# Designing a minibinder for a nucleotidyltransferase domain

A phenylalanine stands on one helix of our target, a nucleotidyltransferase domain-containing protein from Hyphomicrobiales. Nearby lie a strand rich in leucine and isoleucine and several loops bearing arginine. Every structure and binding outcome here is computed, and none is measured.

Target sequence: MTLPERLAHLPDRKRRELERVAAILFDEFDDALKTKLSMKGKRGRILKLILFGSYARGDWVEDRKSGYRSDYDVLVVVNYDSFAEQHEAWEKAAERFLAELTVTKHLATPVNFIVHTIMDVNDQLRRGRPFLGPEQDLLKIVR

Starting binder, 65 residues: MLLDEEDEKVEKIYDLLEDLGASVAFMFLGNPGDDFFLVNYKGKLHVFENFDELEKFVDKIKKEQ

Computed backbone of the complex, before any changes:
Amino acid sequence: MTLPERLAHLPDRKRRELERVAAILFDEFDDALKTKLSMKGKRGRILKLILFGSYARGDWVEDRKSGYRSDYDVLVVVNYDSFAEQHEAWEKAAERFLAELTVTKHLATPVNFIVHTIMDVNDQLRRGRPFLGPEQDLLKIVR
Amino acid sequence: MLLDEEDEKVEKIYDLLEDLGASVAFMFLGNPGDDFFLVNYKGKLHVFENFDELEKFVDKIKKEQ
């Protein structure tokens, strides 16, 4: 168990899956973006990974009868716009998550992630403007 | 409540870790004060609950150079 005990509301499998989600996001960023520089000469960085939504609140759903499953909801916060806008790298991460769910079965839960700069996130929080989905949950968490 | 910007001490540690081949992030889990450092190093994800533990890890991998 590598994630802190503060995730005690999550079963061990969910914690292991979130570790895998984080590792995949780091790997795809490192492969495509870590060595690139912003216009200010700064390296690309993932500054924060934020779990939000039902898995953060503890009210996720896995309905065997209907087949409905809540997603993991992850916000990736990067340092500059050019890194958030590298759609090809993030599409590769999304393809990898789908393969992990449907082919390898290393994930039992679908992954939804979004990428924004720390400036964009703070601008939304300052203005009270929802732009993240599910935005209301994120605004509660960071406000 | 805006997300915290990293202070100079944390930024220096992040730069050093990146030079050693690692990546670092925070992870909020729905409550302020539940955050921790995530460090991806040599294909392994390491988790630290505070800056002191992170500094000890940096010292360890510097000695392995």

Each mutant is made from the baseline, the best design so far, and compared with it.

## The first strand and its flanks

F28I changes binder Phe28, in the first strand. Its contacts are unknown, because the starting design has no reliably modelled position on the target. The replacement likely makes the binder tighter, and the mutant becomes the baseline. Ile28 forms backbone hydrogen bonds with target Leu49 and Leu51 and rests against Ile50 and Ile141. A smaller, beta-branched side chain may help the two strands pair.

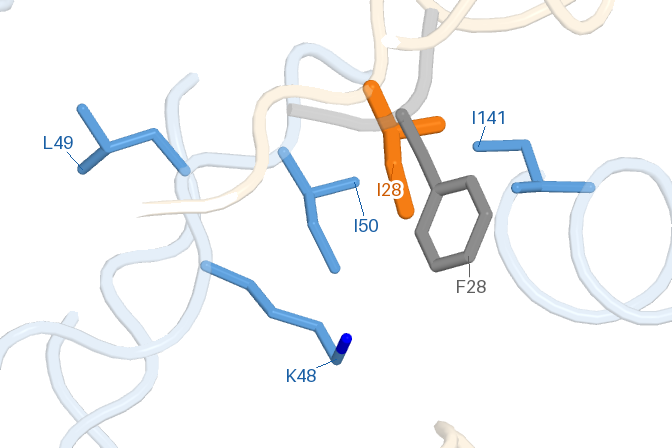
F28I with target Lys48, Leu49, Ile50 and Ile141; close-ups show the old side chain in gray, the new in orange and target residues in blue. Throughout, dashed lines are the polar contacts of just the one model drawn; some don't hold up in repeat predictions, and the text doesn't count them.

D34E lengthens binder Asp34, a loop residue lying against target Leu7. Predicted engagement is comparable to the baseline, so Asp stays. Glu34 only grazes target Arg6 and Leu7, and its extra reach seems to add nothing.

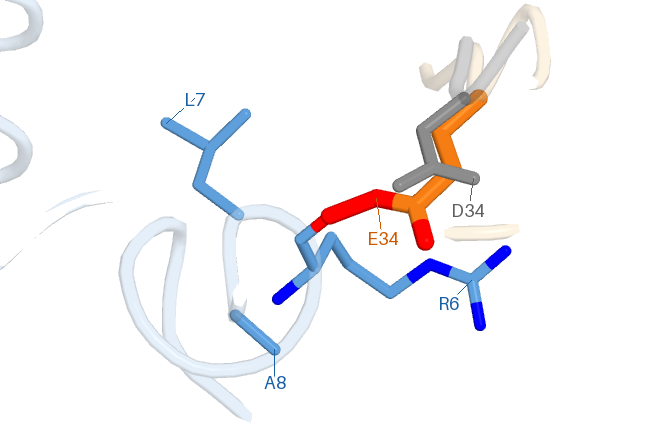
D34E with target Arg6, Leu7 and Ala8.

F26E puts an acid in place of binder Phe26, whose backbone hydrogen-bonds to target Leu47 and Leu49. In silico, affinity improves, and this mutant is the new baseline. Glu26 keeps the backbone pairing and adds a salt bridge to target Lys48, while binder Leu3 gains contact with target Val77. Neighboring side chains on a strand point opposite ways, so a lysine between two leucines can plausibly favor a charged partner.

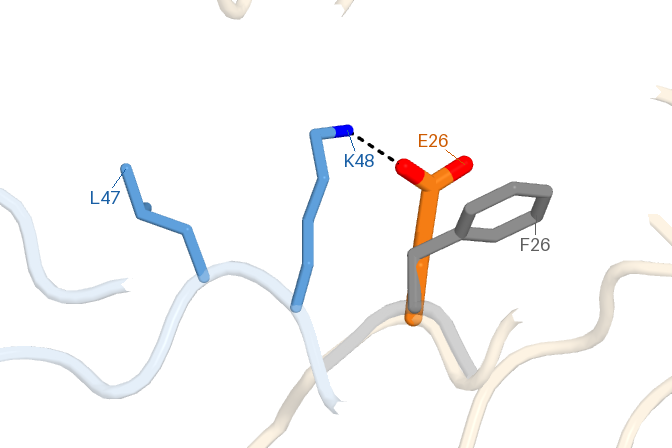
F26E with target Leu47 and Lys48.

D15Q neutralizes binder Asp15, a helix residue that hydrogen-bonds to the backbone of target Arg43 and forms a salt bridge with Arg45. With Gln in place, the binder is predicted to match the baseline, which stands. Gln15 hydrogen-bonds to target Arg45, and among other shifts binder Glu11 gains a salt bridge to that arginine, perhaps compensating for the lost charge.

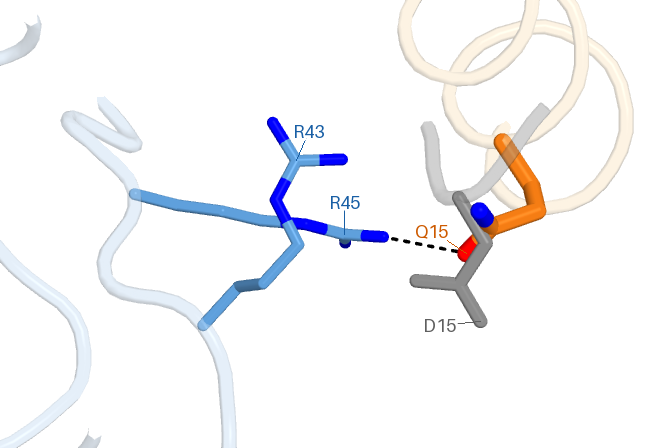
D15Q with target Arg43 and Arg45.

## The target helix and strand edge

S23F enlarges binder Ser23, which touches the helix phenylalanine, target Phe26, and hydrogen-bonds to Asp30. Should the binder carry it, affinity is expected to fall, so Ser stays. Phe23 contacts both target residues but cannot make the hydrogen bond. A greasy ring is probably a poor neighbor for the carboxylate.

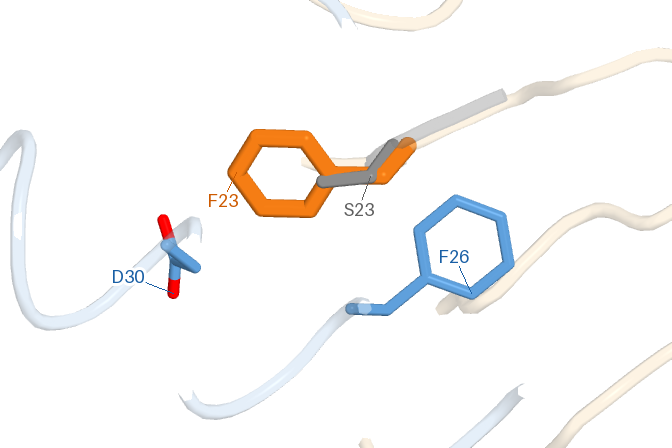
S23F with target Phe26 and Asp30.

M27W replaces binder Met27, which lies against target Leu49. This form performs worse than the baseline in the prediction and is dropped. Trp27 retains Leu49 and also reaches target Ala22, so added contact need not help. The rigid indole may fit this hydrophobic patch less well than flexible methionine.

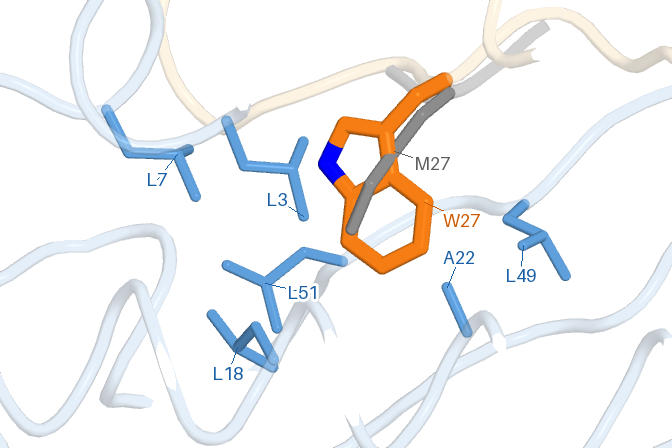
M27W with target Leu3, Leu7, Leu18, Ala22, Leu49 and Leu51.

N40Y changes binder Asn40, a second-strand residue that touches target Phe26 and hydrogen-bonds to Asp27. It likely gives a tighter binder, and is carried forward. Tyr40 spreads over target Ala23, Phe26 and Asp27. Covering more of the helix apparently outweighs the loss of asparagine's hydrogen bond.

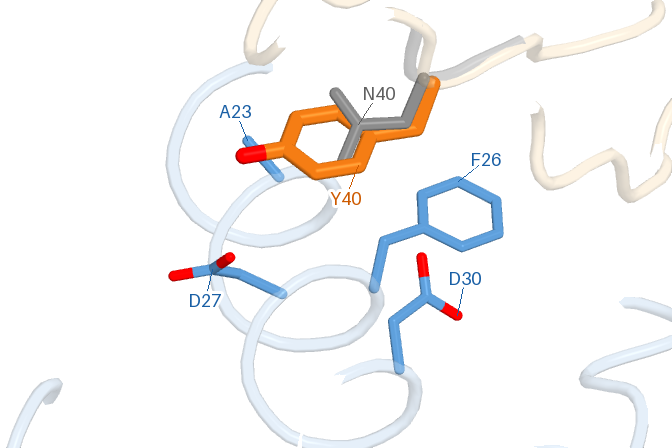
N40Y with target Ala23, Phe26, Asp27 and Asp30.

E26W swaps a ring for binder Glu26, which pairs with the target strand and forms the salt bridge to Lys48. The computed effect is reduced engagement, so Glu remains. Trp26 preserves the backbone bonds but loses the bridge, and a new one between binder Glu49 and target Arg6 does not make up the difference. Both aromatics tried here trail glutamate, suggesting that the charge matters.

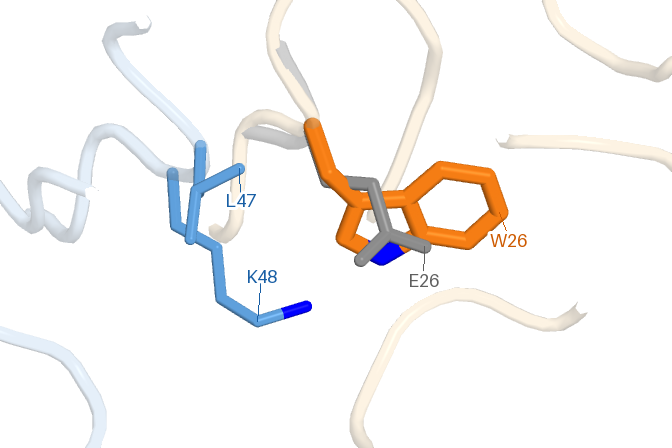
E26W with target Leu47 and Lys48.

## Around the binder's central loop

D34N removes the charge from binder Asp34, which has no persistent target contact in the current baseline. Modelled affinity is on par, and Asp is retained. Asn34 merely brushes target Arg6. Together with the Glu result, this suggests a tolerant position.

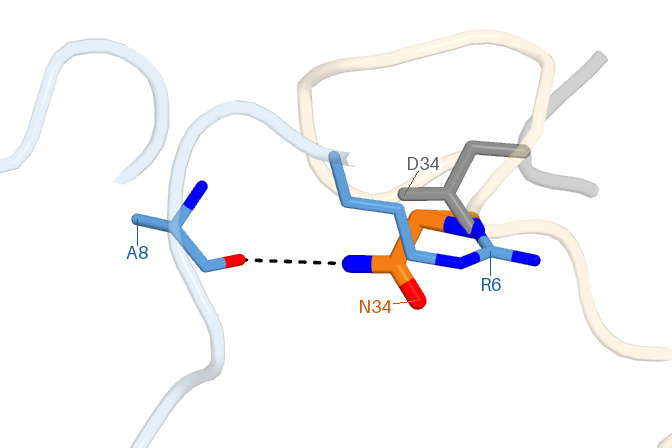
D34N with target Arg6 and Ala8.

I28M unbranches binder Ile28, which lies on target Ile50 and shares backbone bonds with Leu49 and Leu51. With Met in place, the binder is predicted to equal the baseline, so Ile stays. Met28 keeps those interactions and also touches target Lys48. Branching therefore seems unnecessary, and the earlier gain may owe more to removing the phenyl ring.

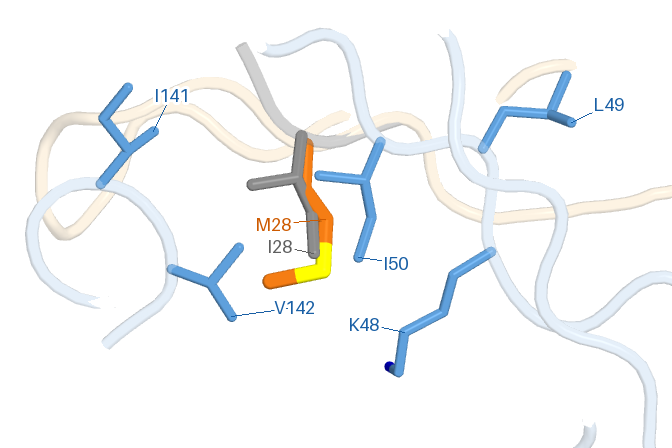
I28M with target Lys48, Leu49, Ile50, Ile141 and Val142.

P32L replaces binder Pro32, a loop residue in faint contact with target Lys140 and Arg143. Affinity is expected to hold steady, and the baseline is unchanged. Leu32 finds no lasting partner. Binder Gly30 gains a backbone bond to target Leu51 while binder Leu3 and Met27 lose some packing, changes that may cancel.

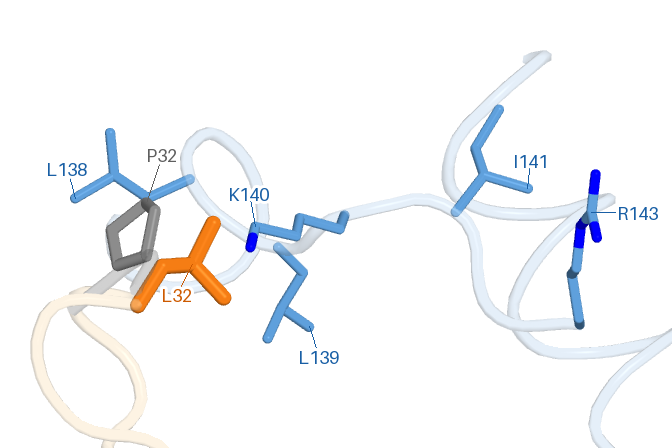
P32L with target Leu138, Leu139, Lys140, Ile141 and Arg143.

## The helix face and the arginine loops

Y40V shrinks binder Tyr40, which covers target Ala23, Phe26 and Asp27. This form performs far worse in the prediction, so Tyr stays. Val40 reaches only target Phe26, and binder Leu45 loses its own contact with that ring. Valine probably lacks both the breadth of tyrosine and the polar reach of asparagine.

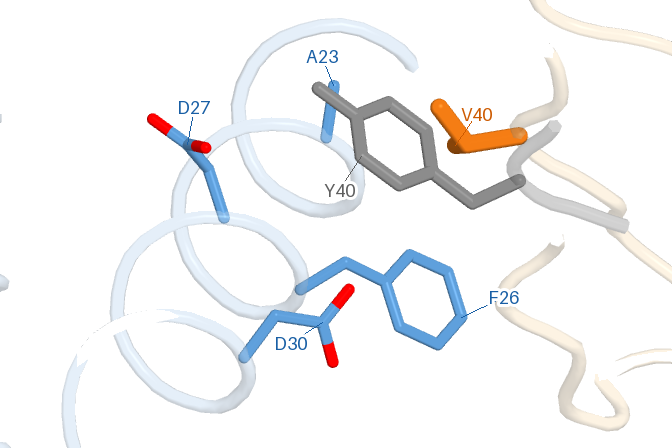
Y40V with target Ala23, Phe26, Asp27 and Asp30.

D15E extends binder Asp15, a salt-bridge partner of target Arg45. It likely leaves binding neither tighter nor looser, and is not adopted. Glu15 scarcely meets Arg45. Since Gln is also tolerated, this particular bridge appears dispensable.

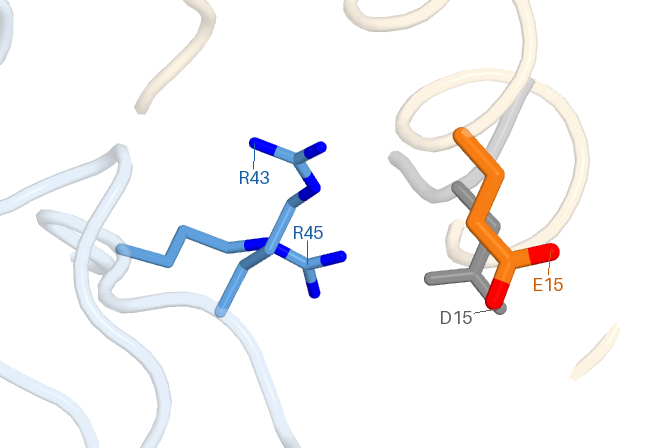
D15E with target Arg43 and Arg45.

E49H changes binder Glu49, a loop residue without a consistent target contact. Predicted engagement is reduced, and Glu is kept. His49 settles against target Pro4, and salt bridges appear elsewhere, so the contacts do not explain the decline. Losing negative charge near target Arg6 is one possibility.

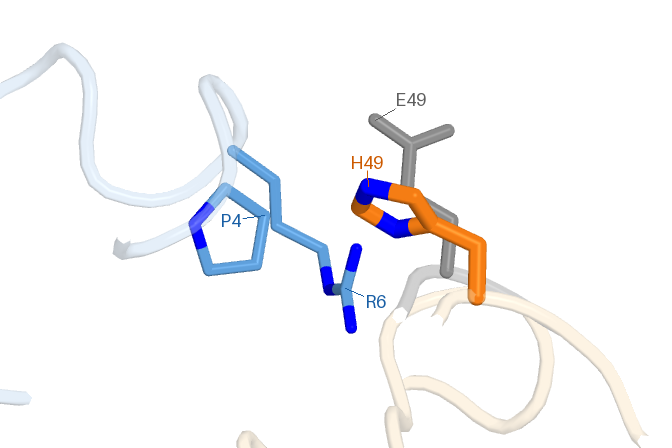
E49H with target Pro4 and Arg6.

## The binder's N terminus and sheet

M1E places an acid at binder Met1, which has no stable hold on the target. In silico, affinity is level with the baseline, so Met remains. Glu1 lightly touches target Leu125, Val142 and Arg143, and binder Ala22 and Ser23 gain hydrogen bonds with target Lys34. A chain end is often mobile, which may limit its contribution.

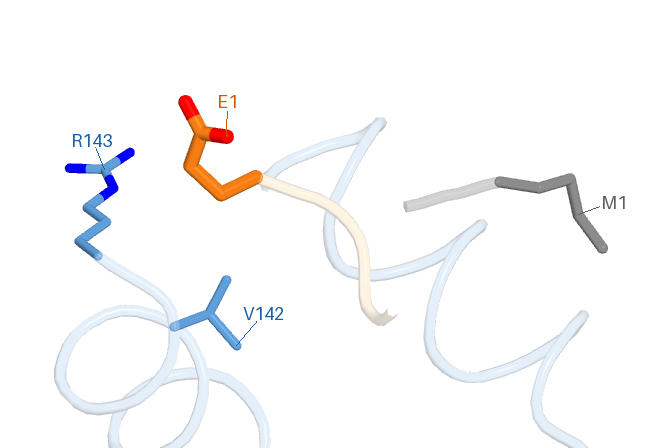
M1E with target Val142 and Arg143, the old binder laid onto the new pose.

M27R introduces a charge at binder Met27, the neighbor of target Leu49. With Arg in place, the binder is predicted to underperform the baseline by a wide margin, and Met stays. Arg27 all but loses Leu49. Burying a charge among leucines is costly, which plausibly explains why it fares even worse than tryptophan.

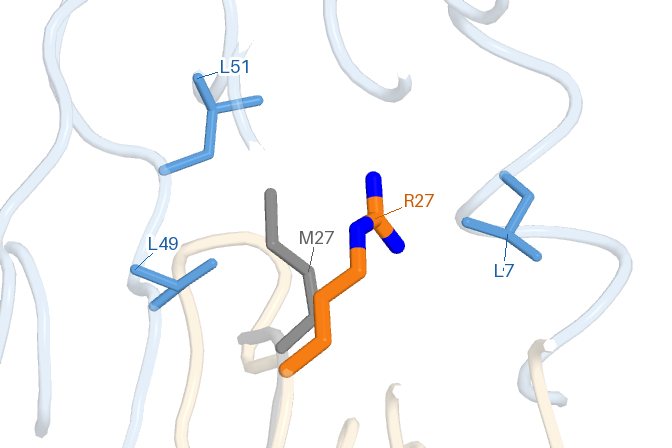
M27R with target Leu7, Leu49 and Leu51.

A25G and D35V come together. Binder Ala25, in the first strand, rests on target Phe26 and Ile46, while binder Asp35, in the second, has no regular target contact. With both replacements, affinity is expected to rise, and the mutant becomes the baseline. Gly25 just skims target Phe26, Ile46 and Leu47, and Val35 grazes Arg6. Elsewhere, binder Met27 gains target Leu3, binder Phe36 gains target Leu7, and binder Tyr40 hydrogen-bonds to target Asp27. Glycine may let the sheet sit closer, or valine may stabilize its strand, but neither is tested alone, so neither can be credited.

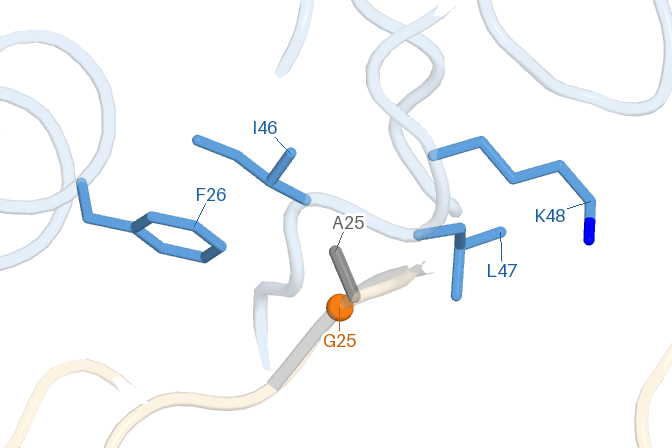
A25G with target Phe26, Ile46, Leu47 and Lys48.

## The whole interface

The best design carries A25G, F26E, F28I, D35V and N40Y. Its interface is confidently modelled, and its predicted binding is far better than that of the start.

Final binder: MLLDEEDEKVEKIYDLLEDLGASVGEMILGNPGDVFFLVYYKGKLHVFENFDELEKFVDKIKKEQ

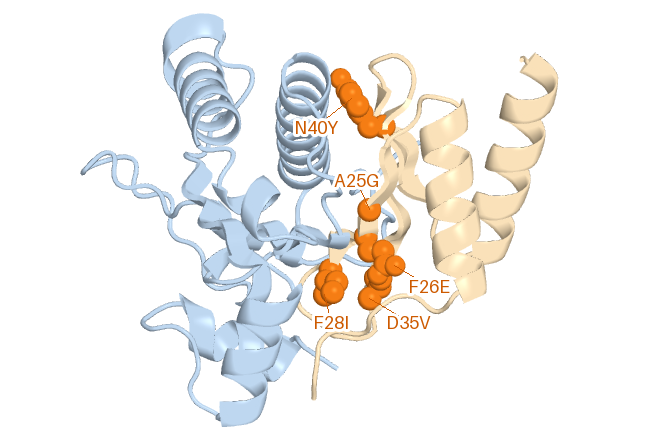
The final complex, with the target in pale blue, the binder in pale orange and side chains that differ from the start as orange spheres.

The predictions favor a binder strand that pairs through positions 26 and 28 with the backbone of target Leu47, Leu49 and Leu51. Along it, they prefer Glu26 facing target Lys48, flexible and nonpolar Met27 against target Leu49, and Ile or Met at 28 over target Ile50. Around target Phe26, they favor a broad Tyr40 and a small, polar Ser23 that can bond to target Asp30. Gly25 and Val35 are supported only as a pair.

In the final model, binder Leu3 also nestles among target Ile50, Val77, Ile118, Val121 and Val142, though it is never varied. Binder acids meet target Arg6, Arg43, Arg45 and Arg143. Of these, Glu49 is preferred to His, while positions 15 and 34 accept the polar alternatives tried.

The predictions disfavor aromatic rings at binder positions 23, 26, 27 and 28, and most strongly a positive charge at 27 or a short valine at 40.